# A nanobody interface with an ABM domain-containing protein

The target is a small protein containing an ABM domain. The site addressed by the binder, a nanobody (VHH), spans a helical surface and the adjoining loop and strand.

Target sequence: MITEVVQVDIKPGQEKDFEQAVEMAQSIFKRSKGWKSLEIHRSIEKPSRYRLFIKWETLESHTVDFREGPNFTEWRALVGPYFAAPPEVEHMTAIGKF

Starting nanobody: EVQLLESGGGLVQPGGSLRLSCAASGFEFRLFSMSWVRQAPGKGPEWVSGITARSNNIYYADSVQGRFTISRDNSKNTLYLQMNSLRAEDTAVYYCARDLLDPLPGEPVRLNPDSRGQGTLVTVSS

Here is the predicted structure of the unmutated complex.
Amino acid sequence: MITEVVQVDIKPGQEKDFEQAVEMAQSIFKRSKGWKSLEIHRSIEKPSRYRLFIKWETLESHTVDFREGPNFTEWRALVGPYFAAPPEVEHMTAIGKF
Amino acid sequence: EVQLLESGGGLVQPGGSLRLSCAASGFEFRLFSMSWVRQAPGKGPEWVSGITARSNNIYYADSVQGRFTISRDNSKNTLYLQMNSLRAEDTAVYYCARDLLDPLPGEPVRLNPDSRGQGTLVTVSS
């Protein structure tokens, strides 16, 4: 299992619309092979900044299967208009839970 | 660490051709989409072309459509850009970049130092 960590900065004043778009995107992720879960967090210090924590079965589930498929196109169309800057993406493995 | 090394740039006359290469290491190249981005002197970065990990989708900016061909060889961890019918306005530093596949209209284009190379200079001049 792999965690995709996404940092996005949202155009000021469009935060609620972005959050609603992510909620609408639930069905897209539920149809995506290898998707496990999604959490979205809003920064306290920077209210237009969000982080998504998306669990995938494998790195390839995200970087190939999702990224190259129609579900990514639908996702990008829903949320892309709200981005103030390109998303920053990193992939992580869990090393402990305490 | 992600390492991308561009090569193949040089001086060429209008109408000429060049082939750029980008050698990749430090990540599983075969699992990532790749792109070419260029930056002309005194201008911001301009996305040129993108290719998916399995080469099943390929995209070009309107300014290069029909003249440039992106390709990759996952067995050699190498990205390519064949540039034909070169014009003076193609003069730029060319970078290969990871994950920047197809910017939407109005989407910002930026060269993330952690996901791009040093660049290779292409000069088109008579």
């Amino acid at each position: 299992m792999i965690t995709e960590v996404v940092q996005v900065d949202i155009k000021p004043g469009q935060e609620k619309d972005f959050e609603q778009a992510v909620e609408m995107a639930q069905s897209i992720f539920k149809r995506s092979k290898g998707w496990k879960s999604l959490e979205i967090h809003r920064s306290i210090e920077k209210p237009s900044r969000y982080r998504l924590f998306i669990k995938w079965e494998t790195l390839e589930s995200h970087t190939v299967d999702f990224r190259e498929g129609p579900n990514f196109t639908e996702w990008r169309a829903l949320v892309g208009p709200y981005f103030a800057a390109p998303p920053e993406v990193e992939h992580m493995t869990a090393i402990g839970k305490f | 660490e992600v390492q991308l090394l561009e090569s193949g740039g040089g001086l060429v006359q209008p109408g000429g051709s060049l082939r750029l290469s980008c050698a990749a290491s430090g990540f599983e190249f075969r699992l990532f989409s790749m792109s070419w981005v260029r930056q002309a002197p005194g201008k911001g970065p301009e996305w040129v072309s993108g290719i998916t990990a399995r080469s099943n989708n390929i995209y070009y900016a309107d300014s290069v459509q029909g003249r440039f061909t992106i390709s990759r060889d996952n067995s050699k961890n190498t990205l390519y850009l064949q540039m034909n019918s070169l014009r003076a306005e193609d003069t730029a530093v060319y970078y290969c970049a990871r994950d920047l596949l197809d910017p939407l209209p109005g989407e910002p284009v930026r060269l993330n130092p952690d996901s791009r190379g040093q660049g290779t200079l292409v000069t088109v001049s008579s």

All structures and outcomes here are computed predictions, with no binding measurements behind them. Numbering runs sequentially along each chain and follows no antibody scheme. Every substitution is in the nanobody, and each round modifies the parent, meaning the best design so far.

## CDR1 and the neighbouring loops

Round 1 combines Ser33Asn in CDR1 with Pro108Asn in CDR3. Ser33 grazes target Arg67, and Pro108 rests against target Ala85 and Pro86. The variant's predicted binding underperforms the parent's. No reliable pose emerges, and the pair is dropped. Exchanging a rigid, nonpolar ring for an amide may loosen CDR3, although either substitution could be responsible.

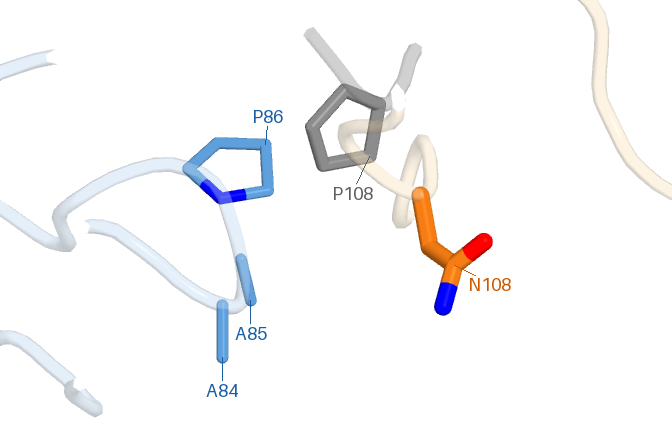
Pro108Asn is shown with the old side chain in gray, the new one in orange, and target Ala84, Ala85 and Pro86 in blue. The close-ups each come from a single predicted structure, whose polar contacts are dashed; the discussion ignores those that don't recur across predictions.

Round 2 pairs Leu31Asn in CDR1 with Asp102Trp in CDR3. Leu31 lies against target Leu59 and Glu60 and makes a backbone hydrogen bond with target Thr63, while Asp102 only brushes target Arg76. According to the prediction, this variant binds worse than the parent. Its placement is uncertain, but a polar amide may be a poor replacement for leucine on this partly nonpolar patch.

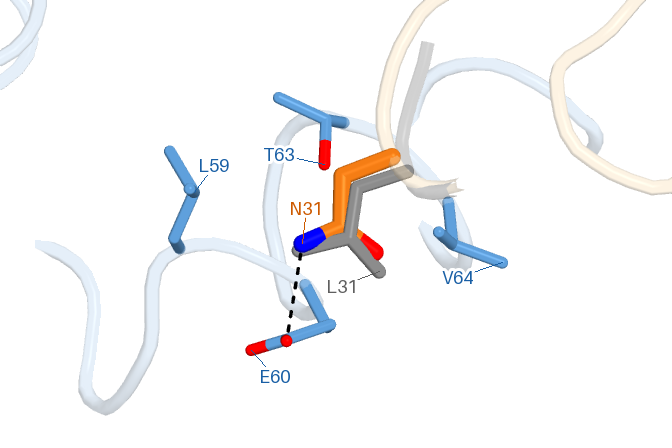
Leu31Asn is shown beside target Leu59, Glu60, Thr63 and Val64.

Round 3 makes two CDR1 substitutions, Arg30Tyr and Phe32Leu. Arg30 scarcely reaches target Glu60, whereas Phe32 sits on target Thr63 and His91. For this pair, predicted binding is about steady, and the parent is retained. Tyr30 has no consistent partner, Leu32 only skims Thr63, and the pose shifts. Binder Ser33 gains a hydrogen bond to target Arg67. At target Glu68, binder Thr52 trades packing for a hydrogen bond and binder Arg54 adds packing. These gains may offset the losses, which include the contacts of binder Leu104 and Glu107 with target Arg76.

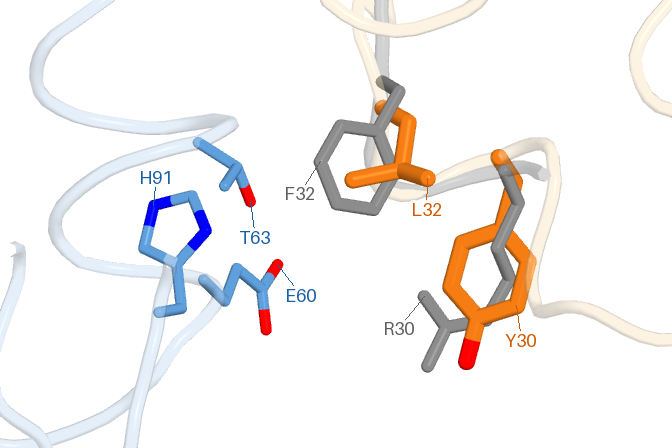
Phe32Leu and Arg30Tyr appear with target Glu60, Thr63 and His91.

Round 4 introduces Leu31Ile and Asp102Glu, replacing the leucine on target Leu59 and Glu60 and the aspartate near target Arg76. Per the model, binding moves downward relative to the parent, with no dependable pose. Both substitutions are conservative, so shape may matter as well as chemistry: isoleucine branches closer to the backbone, and glutamate is longer.

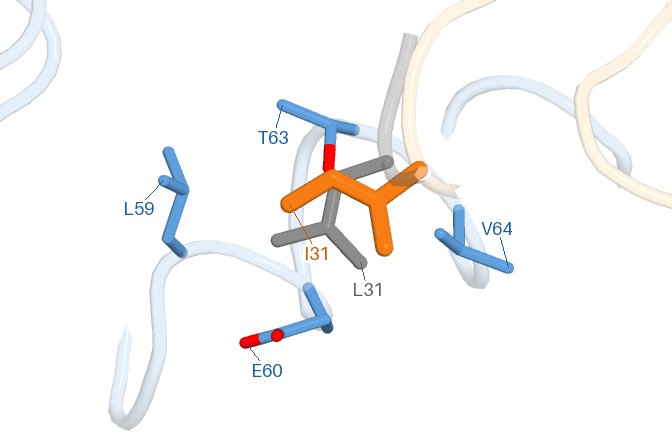
Leu31Ile is drawn with target Leu59, Glu60, Thr63 and Val64.

Round 5 repeats Leu31Ile at the same patch and adds Ala53Arg in CDR2, where Ala53 forms a backbone hydrogen bond with target Glu68. Judged against the parent, the pair confers greatly diminished predicted binding. The complex cannot be placed with confidence. The steeper fall than in round 4 suggests that arginine is hard to accommodate where the backbone approaches the target so closely.

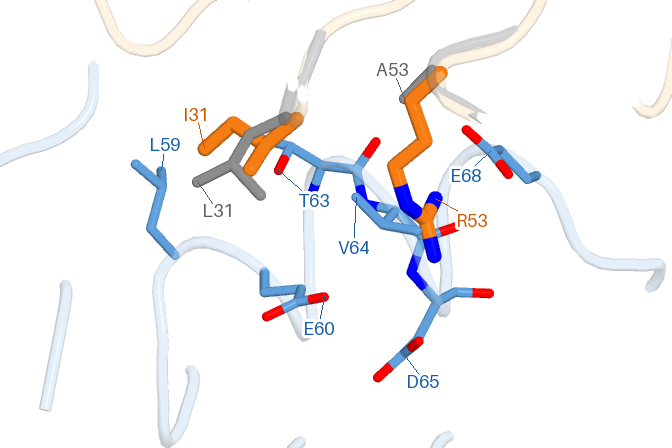
Ala53Arg and Leu31Ile are laid onto the parent's pose, near target Leu59, Thr63, Val64 and Glu68.

Round 6 combines Leu31Asn with Leu104Trp in CDR3. Leu31 contacts target Leu59, Glu60 and Thr63, and Leu104 leans on target Arg76. The variant's modelled binding falls short of the parent's, and its contacts are unresolved. Every variant lacking Leu31 has lost ground, which points to that leucine without isolating it.

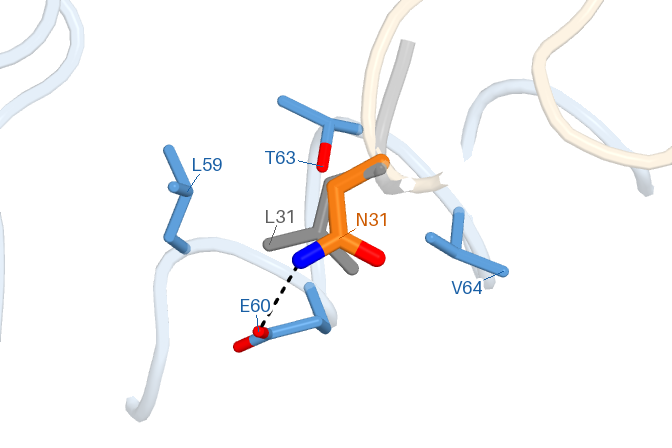
Leu31Asn appears with target Leu59, Glu60, Thr63 and Val64.

## Around target Arg67, Glu68 and Arg76

Round 7, still built on the starting design, tests Ser33Thr and Arg54Phe. Ser33 lightly touches target Arg67. Arg54, in CDR2, lies along target Val64 and holds target Glu68 through a salt bridge and a backbone hydrogen bond. According to the prediction, the variant binds far worse than the parent. No trustworthy pose results. Phenylalanine cannot pair with a carboxylate, a plausible cause, though the threonine may contribute.

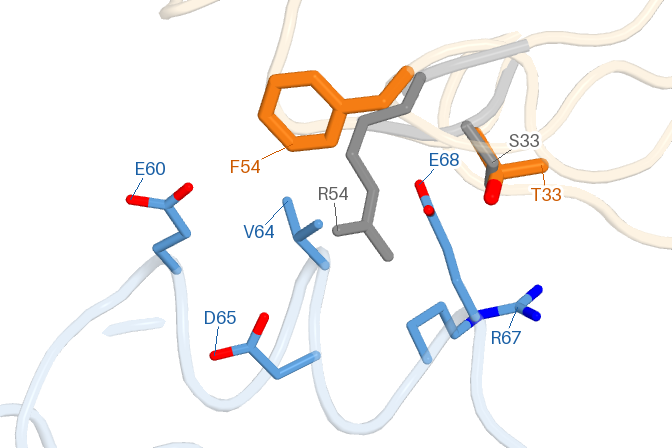
Arg54Phe and Ser33Thr are superimposed on the parent's pose, with target Val64, Arg67 and Glu68.

Round 8 makes Phe32Trp and Asp99Lys. Phe32 contacts target Thr63 and His91, and Asp99, in CDR3, shares a backbone hydrogen bond with target Arg67. For this pair, computed binding is much lower than the parent's. With the geometry unsettled, repulsion between lysine and Arg67 and crowding by the larger ring both remain possible explanations.

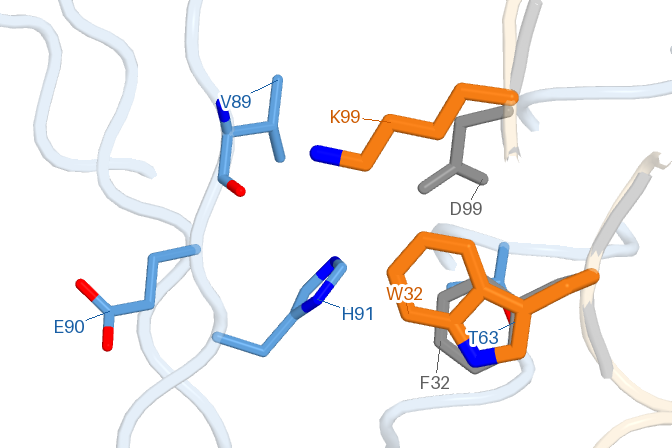
Phe32Trp and Asp99Lys are laid onto the parent's pose, with target Thr63, Val89, Glu90 and His91.

Round 9 joins Ala53Lys to Leu101Gln. The Ala53 backbone bonds to target Glu68, and Leu101, in CDR3, rests on target Arg67. Per the model, binding moves downward from the parent, and no clear arrangement is found. A positive charge near Glu68 appears insufficient to make up for added bulk or the lost leucine.

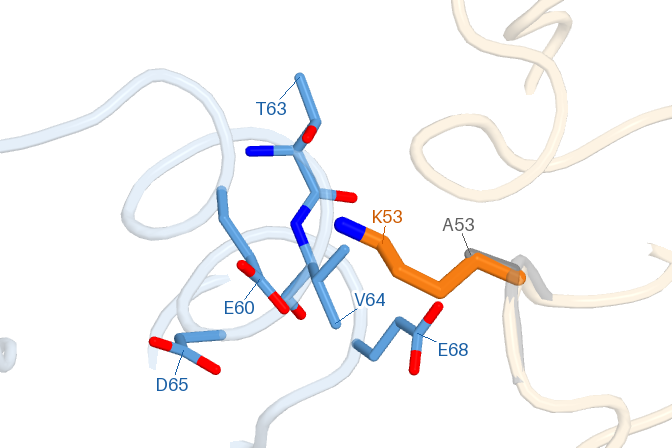
Ala53Lys is overlaid on the parent's pose, beside target Thr63, Val64, Asp65 and Glu68.

Round 10 tests Arg30Lys and Leu104Phe, at residues that graze target Glu60 and lie against target Arg76, respectively. Judged against the parent, they confer essentially no change in predicted binding and are not kept. Lys30 makes no lasting contact, Phe104 still covers Arg76, and binder Phe32 loses its contact with target His91. Position 104 seems to have room for an aromatic ring.

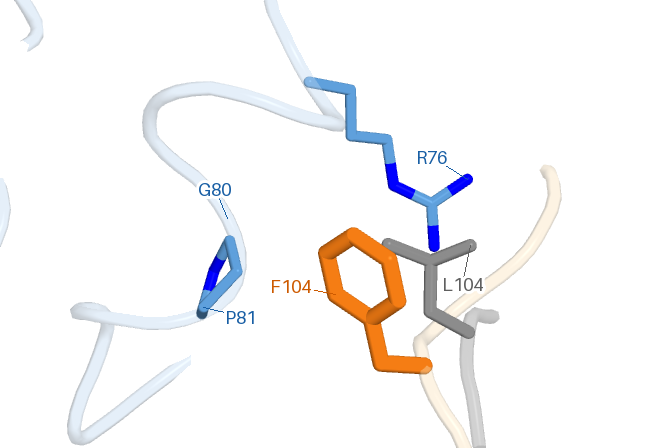
Leu104Phe is shown with target Arg76, Gly80 and Pro81.

Round 11 alters adjacent CDR2 residues with Thr52Arg and Ala53Asn. Both originally meet target Glu68, Thr52 by packing and Ala53 through its backbone. The variant's predicted binding underperforms the parent's by a wide margin. No credible pose is obtained, perhaps because larger side chains keep the loop from closing around the glutamate.

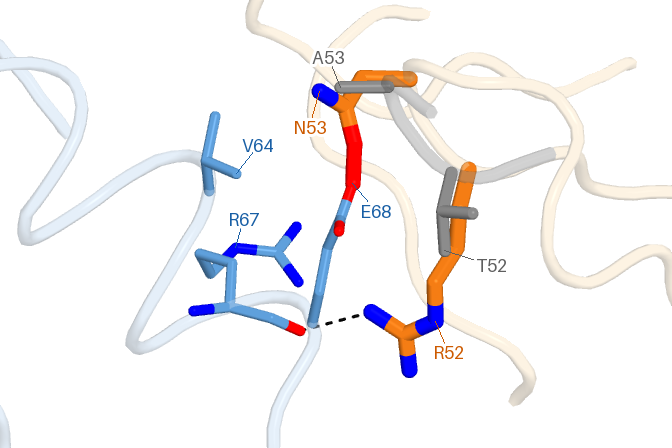
Thr52Arg and Ala53Asn appear with target Val64, Arg67 and Glu68.

## CDR3 and the edges of the site

Round 12 applies Ser33Ala and Arg110Ser to the starting design. Ser33 has marginal contact with target Arg67, while Arg110, in CDR3, lies on target Pro86 and forms a salt bridge with target Glu88. According to the prediction, the variant binds better than the parent, which it replaces. Ala33 has no stable target contact, and Ser110 keeps Pro86 but gives up the salt bridge. The contacts do not explain the gain, and neither substitution can be credited alone.

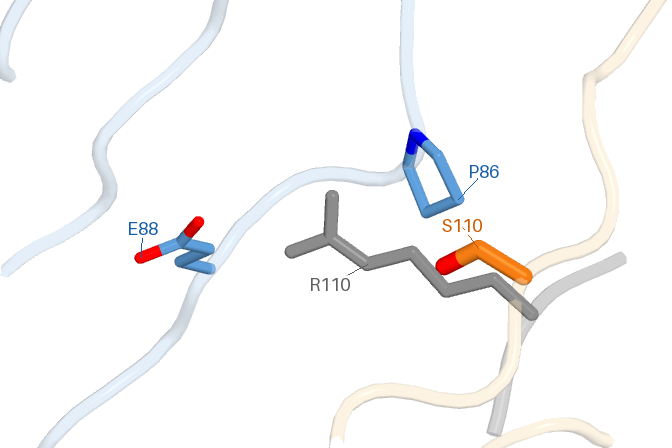
Arg110Ser is drawn beside target Pro86 and Glu88.

Round 13 adds Ala53Met and Glu107Phe to this parent. Ala53 has its backbone bond to target Glu68, and Glu107, in CDR3, forms a salt bridge with target Arg76. For this pair, predicted binding is far lower, with no well-defined pose. All four larger replacements of Ala53 accompany losses, suggesting limited space, although none is tested alone.

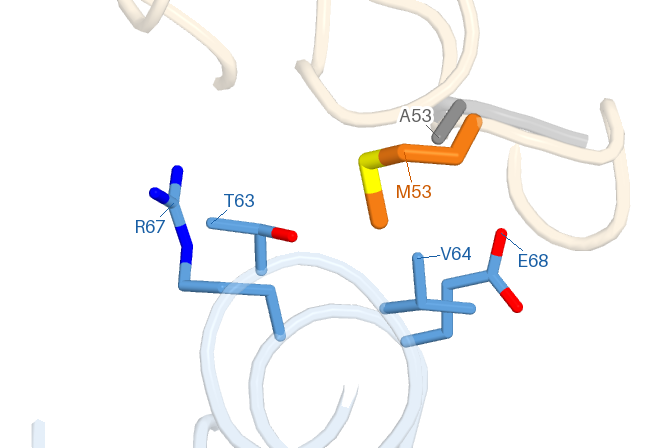
Ala53Met is shown with target Thr63, Val64, Arg67 and Glu68.

Round 14 makes Glu107Ala and Val109Leu in CDR3, replacing the glutamate paired with target Arg76 and a valine that just reaches target Pro86. Per the model, binding moves downward relative to the parent. Ala107 only brushes target Ala84 and Ala85, and Leu109 finds no regular partner. Binder Leu104 gains target Phe83, but binder Pro108 loses Pro86. Alanine may be too small to repay the lost salt bridge with packing, though Leu109 could share the cost.

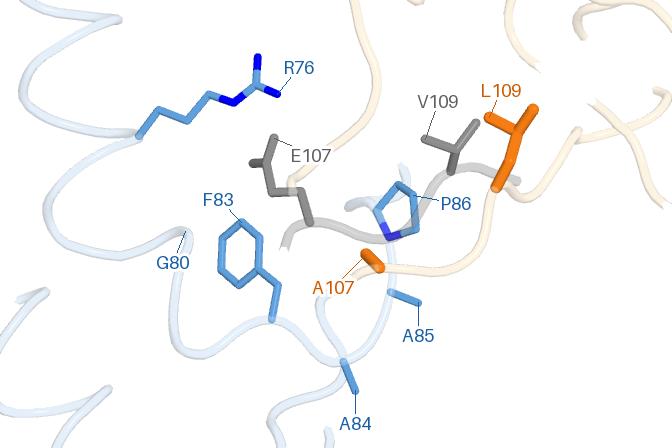
Glu107Ala and Val109Leu appear with target Arg76, Phe83, Ala84, Ala85 and Pro86.

Round 15 combines Glu28Pro in CDR1 with Leu104Trp. Glu28 has no persistent target contact, and Leu104 rests on target Arg76. Judged against the parent, the pair confers improved predicted binding, and both are carried forward. Pro28 grazes target Leu59, while Trp104 spreads across target Arg76, Gly80 and Pro81. The indole probably buries more surface, and proline may stiffen CDR1. This also suggests that Leu31Asn was the liability in round 6.

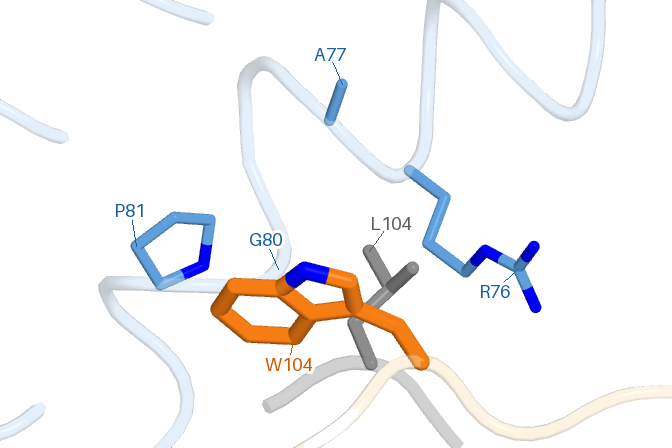
Leu104Trp is shown with target Arg76, Ala77, Gly80 and Pro81.

Round 16 tests Pro28Ala alone, replacing the proline that lightly touches target Leu59. The variant's computed binding underperforms the parent's, so proline stays. Ala28 makes no steady contact. Proline itself therefore appears useful, perhaps more for restraining the loop than for its faint contact.

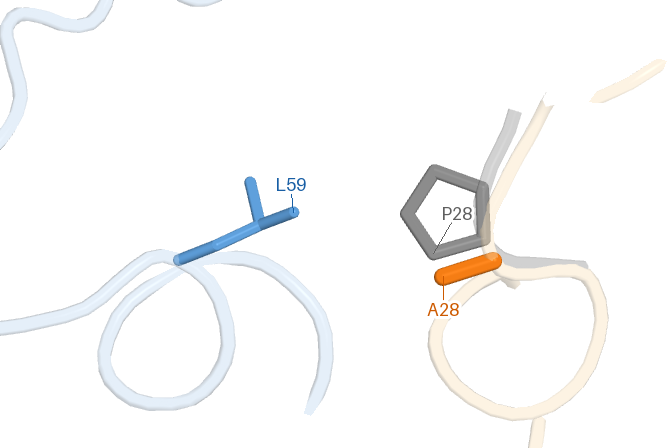
Pro28Ala is drawn beside target Leu59.

Round 17 makes the single substitution Glu107Leu. In the current parent, Glu107 only skims target Arg76. According to the prediction, the variant binds far better than the parent and succeeds it. Leu107 nestles against target Phe83, Ala85 and Pro86. Elsewhere, binder Trp104 gains Phe83, binder Leu31 gains target Val64, and binder Pro103 forms a backbone hydrogen bond with Arg76, while binder Pro108 loses Pro86. The likely benefit is the exchange of an underused charge for a side chain that fits a nonpolar patch. Alanine and phenylalanine at this position came with other substitutions and a different parent, so their poorer results cannot be assigned to size alone.

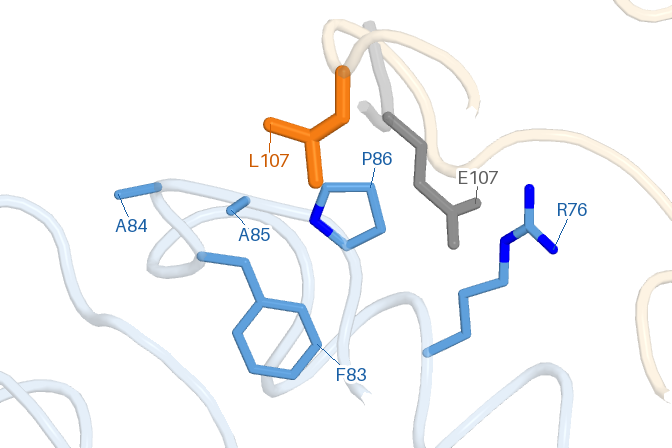
Glu107Leu appears with target Arg76, Phe83, Ala84, Ala85 and Pro86.

## The interface as a whole

The best design overall is the round 17 variant, carrying Glu28Pro, Ser33Ala, Leu104Trp, Glu107Leu and Arg110Ser. It is predicted to bind far better than the starting nanobody, and its interface is modelled with confidence.

Final nanobody: EVQLLESGGGLVQPGGSLRLSCAASGFPFRLFAMSWVRQAPGKGPEWVSGITARSNNIYYADSVQGRFTISRDNSKNTLYLQMNSLRAEDTAVYYCARDLLDPWPGLPVSLNPDSRGQGTLVTVSS

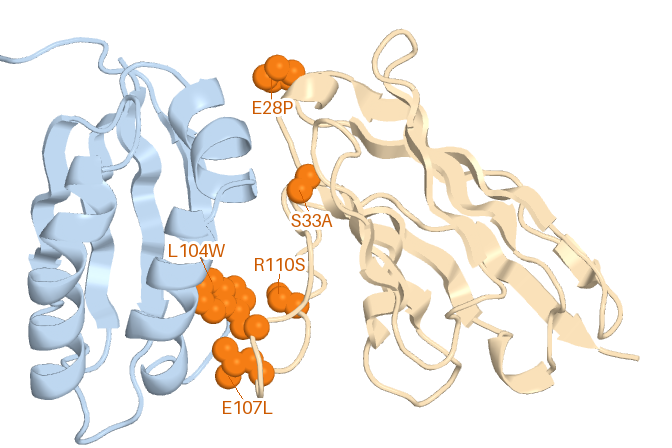
The whole final complex is shown with the target in pale blue, the nanobody in pale orange, and side chains that differ from the start as orange spheres.

The predictions favor a binder that pairs with the target's helical charges and covers the nonpolar surface on either side. In the final model, binder Arg54, Asp99 and Asp102 form salt bridges with target Glu68, Arg67 and Arg76, respectively, and compact binder Thr52 and Ala53 also engage Glu68. In CDR1, Leu31 and Phe32 cover the area around target Leu59 and Thr63, and proline is preferred to alanine at position 28. In CDR3, a broad aromatic at 104 and, most clearly, leucine at 107 suit the surface around target Phe83. Binder Ala33 and Ser110 are supported only as a pair, and position 30 appears tolerant.

The predictions disfavor variants that replace binder Leu31, enlarge Thr52 or Ala53, remove the charge of Arg54 or reverse that of Asp99. Because these cautions come from paired substitutions, they are firmest where the pattern recurs, at binder positions 31 and 53.